Engineer: A tryptophan on a strand marks this site on a bacterial PilZ domain protein, the target of a 70-residue helical minibinder.

Target: MVEKRKTGRSKKRLSLRFGTDTPSRLAFTEDVSPRGLFIKTTNLCPPGTLIQIELELPDSEPVFLEGMVRWSKKVPPQVIHLVRKSGMGIKITQFIAGEERYRRFIDELRRTP

Starting binder: SPAEEFQQLIDRYLRILLEYYRKHGDSPSPSVRRAIERITDFIESVADEPSEEDLRTLRRLIRELIRKIQ

Analyst: That is target W71. All structures and outcomes here are computed rather than measured, with each effect judged by comparing predicted interfaces. Each mutant is made from the best design so far, the parent.

Engineer: What does R33→E do in the binder's second helix?

Analyst: Predicted affinity falls sharply. Binder R33 has no stable partner and the mutant cannot be placed reliably, so contacts don't explain the loss.

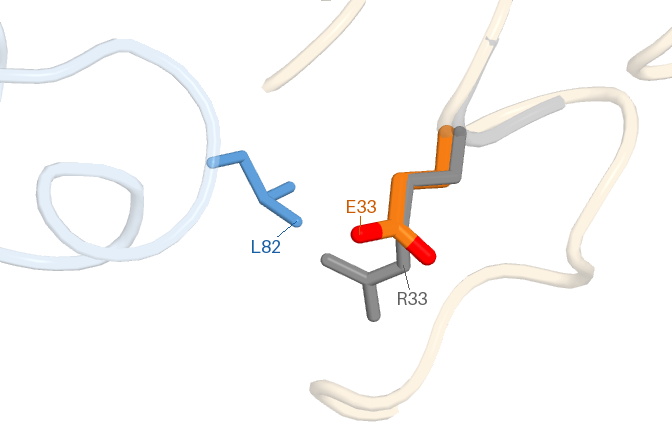
R33→E overlaid on the parent's pose near target L82, with the old side chain gray, the new orange and target residues blue. Only one of the repeated predictions is pictured each time, with dashes for its possible hydrogen bonds; the text follows the consensus of the predictions, so the two can differ.

Engineer: And D54→E, in the third helix?

Analyst: It is strongly disfavored by the calculation. The charge is kept and D54 has no consistent target contact, yet the binding mode becomes uncertain, for no evident reason.

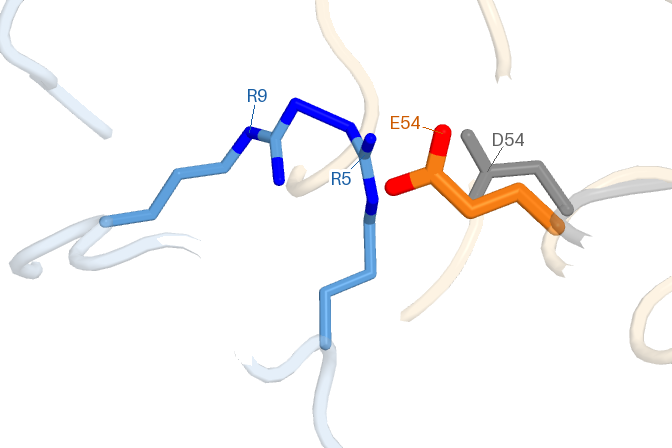
D54→E overlaid on the parent's pose, with target R5 and R9.

Engineer: What about E44→Q in the second helix, with D48→Q in the following loop?

Analyst: The modelled interface deteriorates badly, leaving no dependable pose. Binder E44 forms salt bridges with target K73 and R84, and D48 with target R9 and R35. Neutral amides probably suit this basic surface poorly, though neither substitution is isolated.

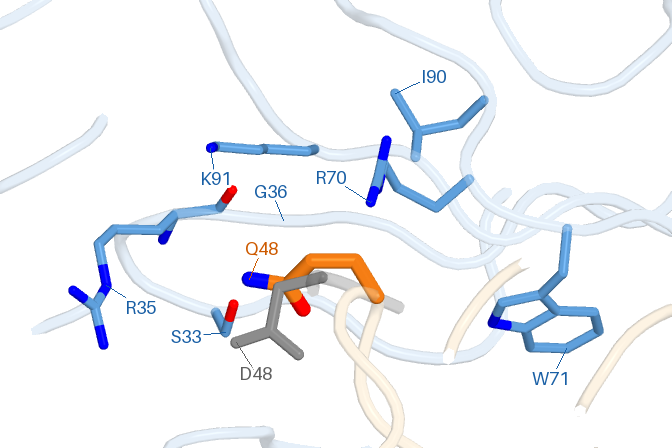
D48→Q, with target R35, R70 and K91.

Engineer: A47→F, in that loop?

Analyst: Predicted affinity is essentially unchanged, and the parent stays. The ring adds packing on target R9, V32, S33 and G89 but gives up F38, while the backbone hydrogen bond to target I90 persists.

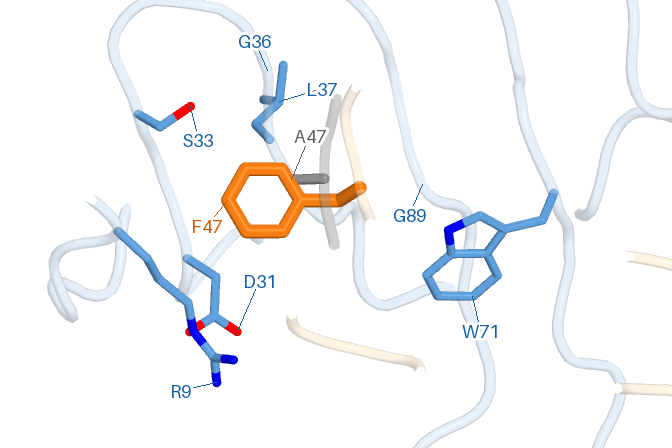
A47→F, with target R9, S33, L37 and G89.

Engineer: Y21→I in the first helix, plus P50→K in a loop?

Analyst: This mutant underperforms in silico, and its placement is uncertain. Binder Y21 rests against target Q78, V79 and H81, while P50 grazes target R70 and W71. Isoleucine's shorter reach or the loss of proline's rigidity could be responsible.

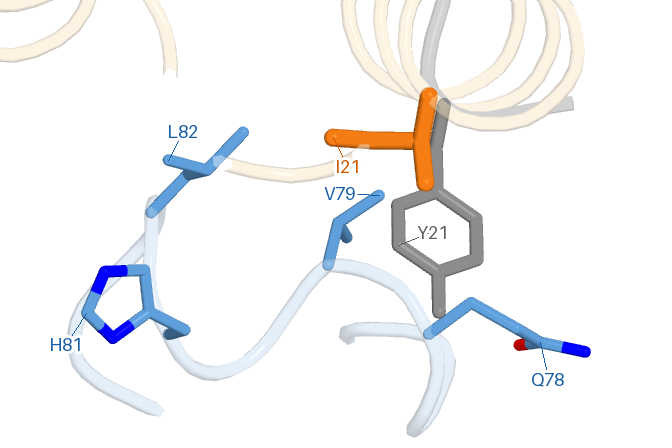
Y21→I, with target Q78, V79 and H81.

Engineer: And Y21→R alone?

Analyst: Predicted affinity rises, making this the new parent. Arginine lies against target Q78 and hydrogen-bonds to its backbone, while binder L17 gains contact with target V79. A long hydrogen-bond donor seems to suit this target loop.

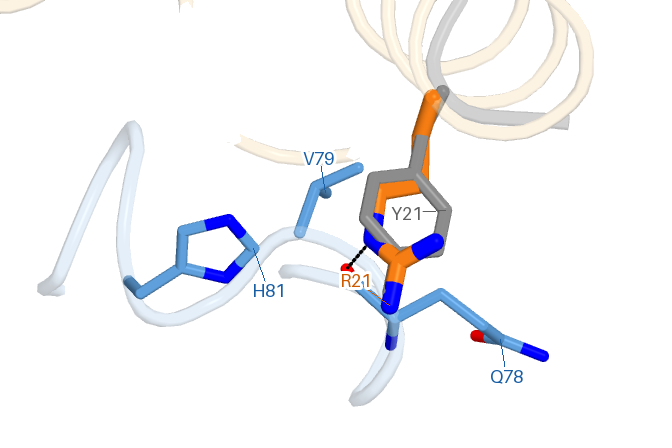
Y21→R, with target Q78, V79 and H81.

Engineer: E44→P together with A47→P?

Analyst: The mutant is predicted to bind far more weakly, with no reliable pose. In this parent, E44 pairs with target K73 and K85, and A47 shares a backbone hydrogen bond with target I90. Proline lacks both charge and a backbone NH, so it may disturb either region.

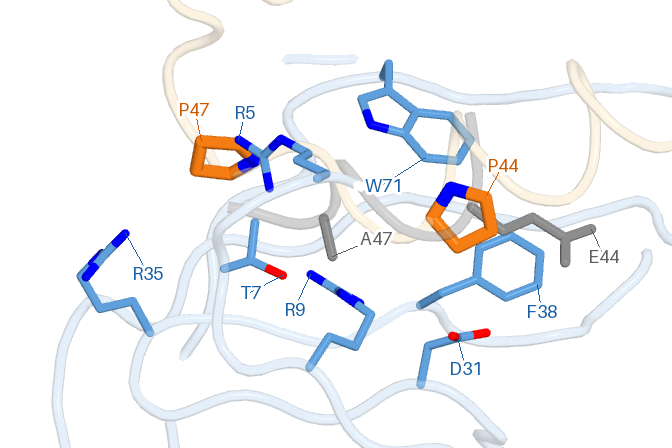
E44→P and A47→P overlaid on the parent's pose, with target D31, F38 and W71.

Engineer: How does D54→W fare?

Analyst: It is disfavored by the calculation. In the current parent, D54 forms a salt bridge with target R5, whereas tryptophan finds no lasting partner. Binder V46 also loses its backbone hydrogen bond to target W71, which may add to the cost.

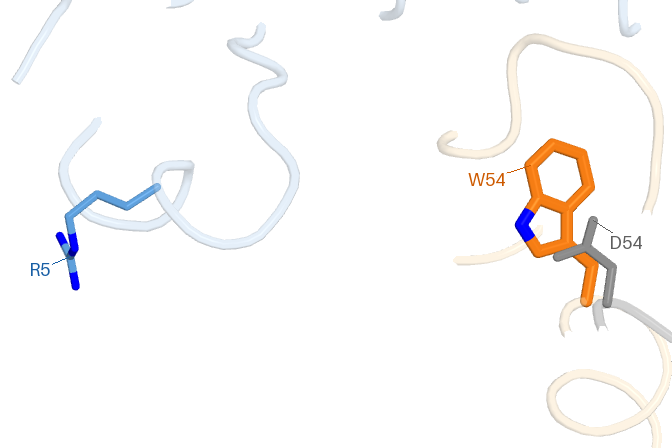
D54→W, with target R5.

Engineer: R60→I, in the third helix?

Analyst: The modelled interface holds level, so R60 stays. A salt bridge with target E3 gives way to hydrophobic contact with target V2, apparently an even trade.

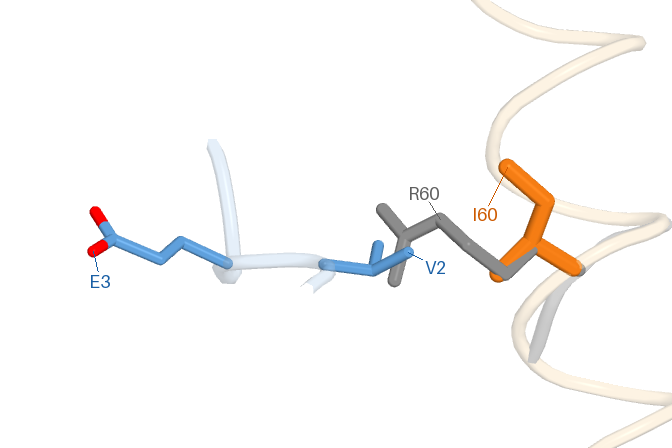
R60→I, with target V2 and E3.

Engineer: What happens with E44→W?

Analyst: Predicted affinity drops steeply, and no trustworthy pose emerges. Glutamate touches target F38 while pairing with K73 and K85. A bulky, neutral ring presumably cannot replace those salt bridges.

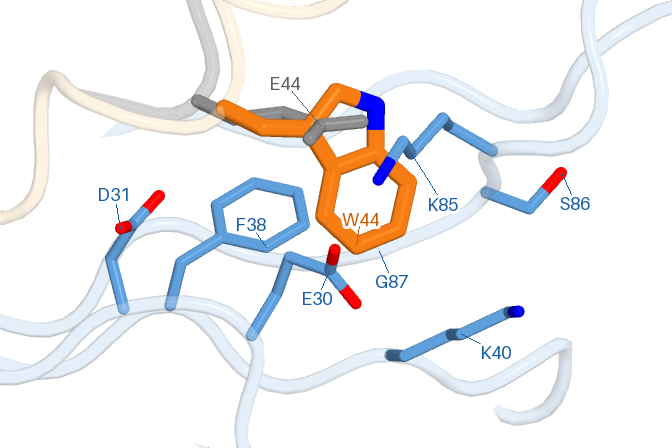
E44→W, with target D31, F38 and K85.

Engineer: And E44→D with A47→S?

Analyst: The pair outperforms the parent in silico, and both are carried forward. Binder D44 keeps the charge, pairing with target K73 and R84. Binder S47 hydrogen-bonds to target D31, and its backbone bonds to target S33 and L37 in place of I90. This polar network may help, but the credit cannot be divided.

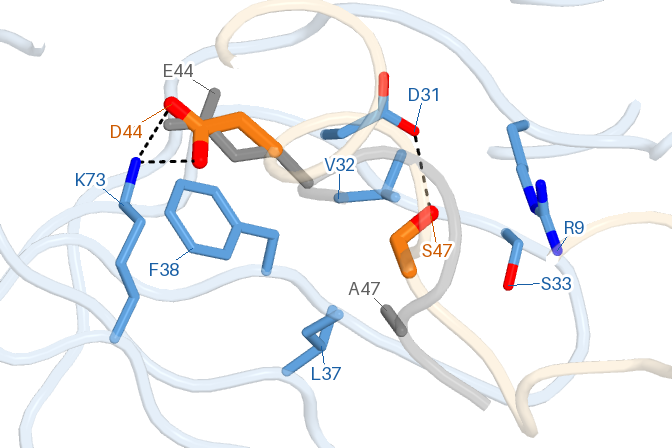
E44→D and A47→S, with target D31, S33, L37, F38 and K73.

Engineer: T40→S, in the second helix?

Analyst: The modelled interface improves, and this becomes the parent. Both side chains only brush target K73 and V83, so direct contacts explain little. Binder D44 no longer sits close to target E30, which may ease repulsion.

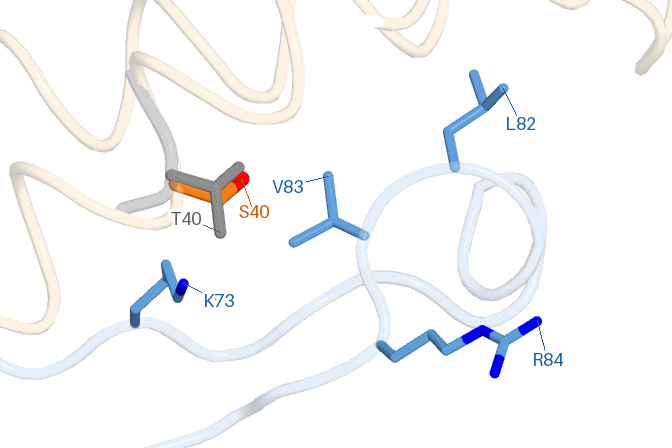
T40→S, with target K73, V83 and R84.

Engineer: F6→E, in the first helix?

Analyst: It is predicted to bind much more weakly. Glutamate still reaches target W71, but a carboxylate is probably a poor substitute for an aromatic ring against the indole.

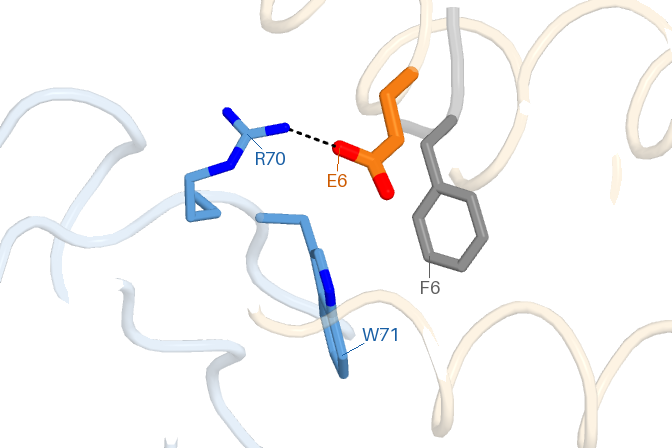
F6→E, with target R70 and W71.

Engineer: What of L9→A and I36→A in the first two helices, with D26→L and P28→A in the loop between?

Analyst: The set is favored by the calculation, and all four enter the parent. Binder L26 keeps aspartate's contact with target H81. A28 and A36 give up close packing on target L82, and position 9 still has no regular partner. Elsewhere, binder L17 gains target V83, and binder R33 hydrogen-bonds to the backbone of target H81. Smaller side chains may let the helices settle differently, but no substitution is isolated.

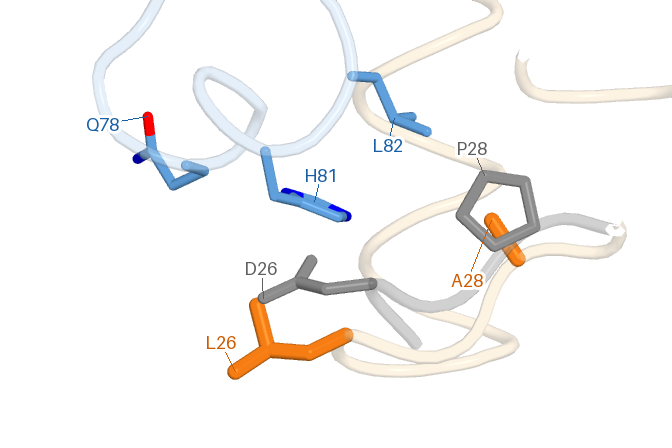
D26→L and P28→A, with target Q78, H81 and L82.

Engineer: V46→A, in the loop after the second helix?

Analyst: The modelled interface deteriorates markedly. The backbone bond to target W71 survives, but packing against target R9 goes, and binder S47 loses target D31. Valine's bulk may hold this loop in position.

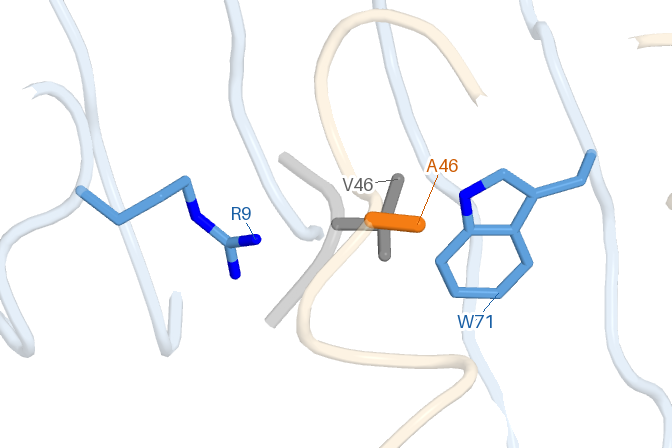
V46→A, with target R9 and W71.

Engineer: F6→I with L18→Q, both in the first helix?

Analyst: This mutant underperforms severely in silico. Isoleucine loses the contact with target W71. Binder L18 covers target P76, Q78 and V79, whereas glutamine keeps only P76. Either loss of packing could matter.

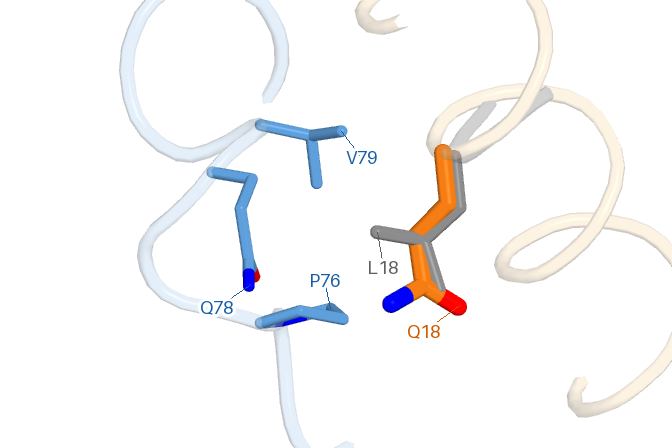
L18→Q, with target P76, Q78 and V79.

Engineer: And L17→W in the first helix, with I43→L in the second?

Analyst: Predicted affinity falls a long way, and the pose is unresolved. Binder L17 fits against target V79 and V83, and I43 against target W71 and K73. Extra bulk or altered branching may spoil that fit.

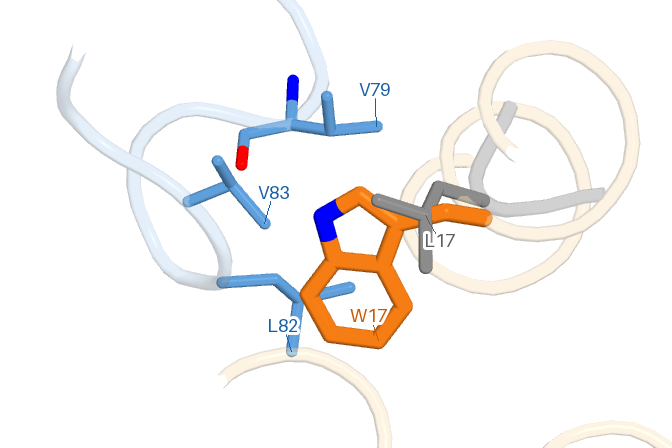
L17→W overlaid on the parent's pose, with target V79, L82 and V83.

Engineer: Which design comes out best overall?

Analyst: The one carrying L9→A, Y21→R, D26→L, P28→A, I36→A, T40→S, E44→D and A47→S. It is predicted to bind far more tightly than the start, with a confidently modelled interface.

Final binder: SPAEEFQQAIDRYLRILLEYRRKHGLSASPSVRRAAERISDFIDSVSDEPSEEDLRTLRRLIRELIRKIQ

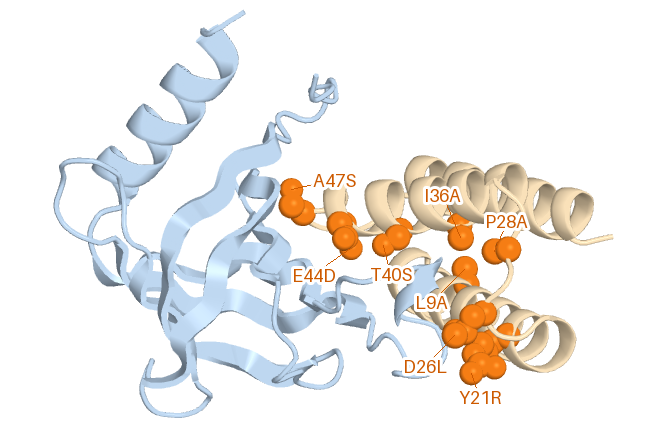
The final complex, with the target pale blue, the binder pale orange and side chains that differ from the start as orange spheres.

Engineer: So what does this target want from a binder?

Analyst: The predictions favor hydrophobic packing around target W71, from binder F6, I10 and I43, with an aromatic ring at 6. Along the target loop from P76 to V83, they favor binder leucines at 17 and 18, and an arginine at 21 that reaches the target backbone.

They also favor acids facing the target's basic residues: binder D44 against K73 and K85, and binder D48 and D54 against R9. Nearby, the preferred binder has valine at 46 and small hydroxyl side chains at 40 and 47, which in the final model hydrogen-bond to target K73 and D31, respectively.

The calculations argue against removing the charge at binder position 44, putting prolines at 44 and 47 together, or trimming V46. Even positions without a clear partner deserve care, since R33→E and D54→E both sharply lower predicted affinity.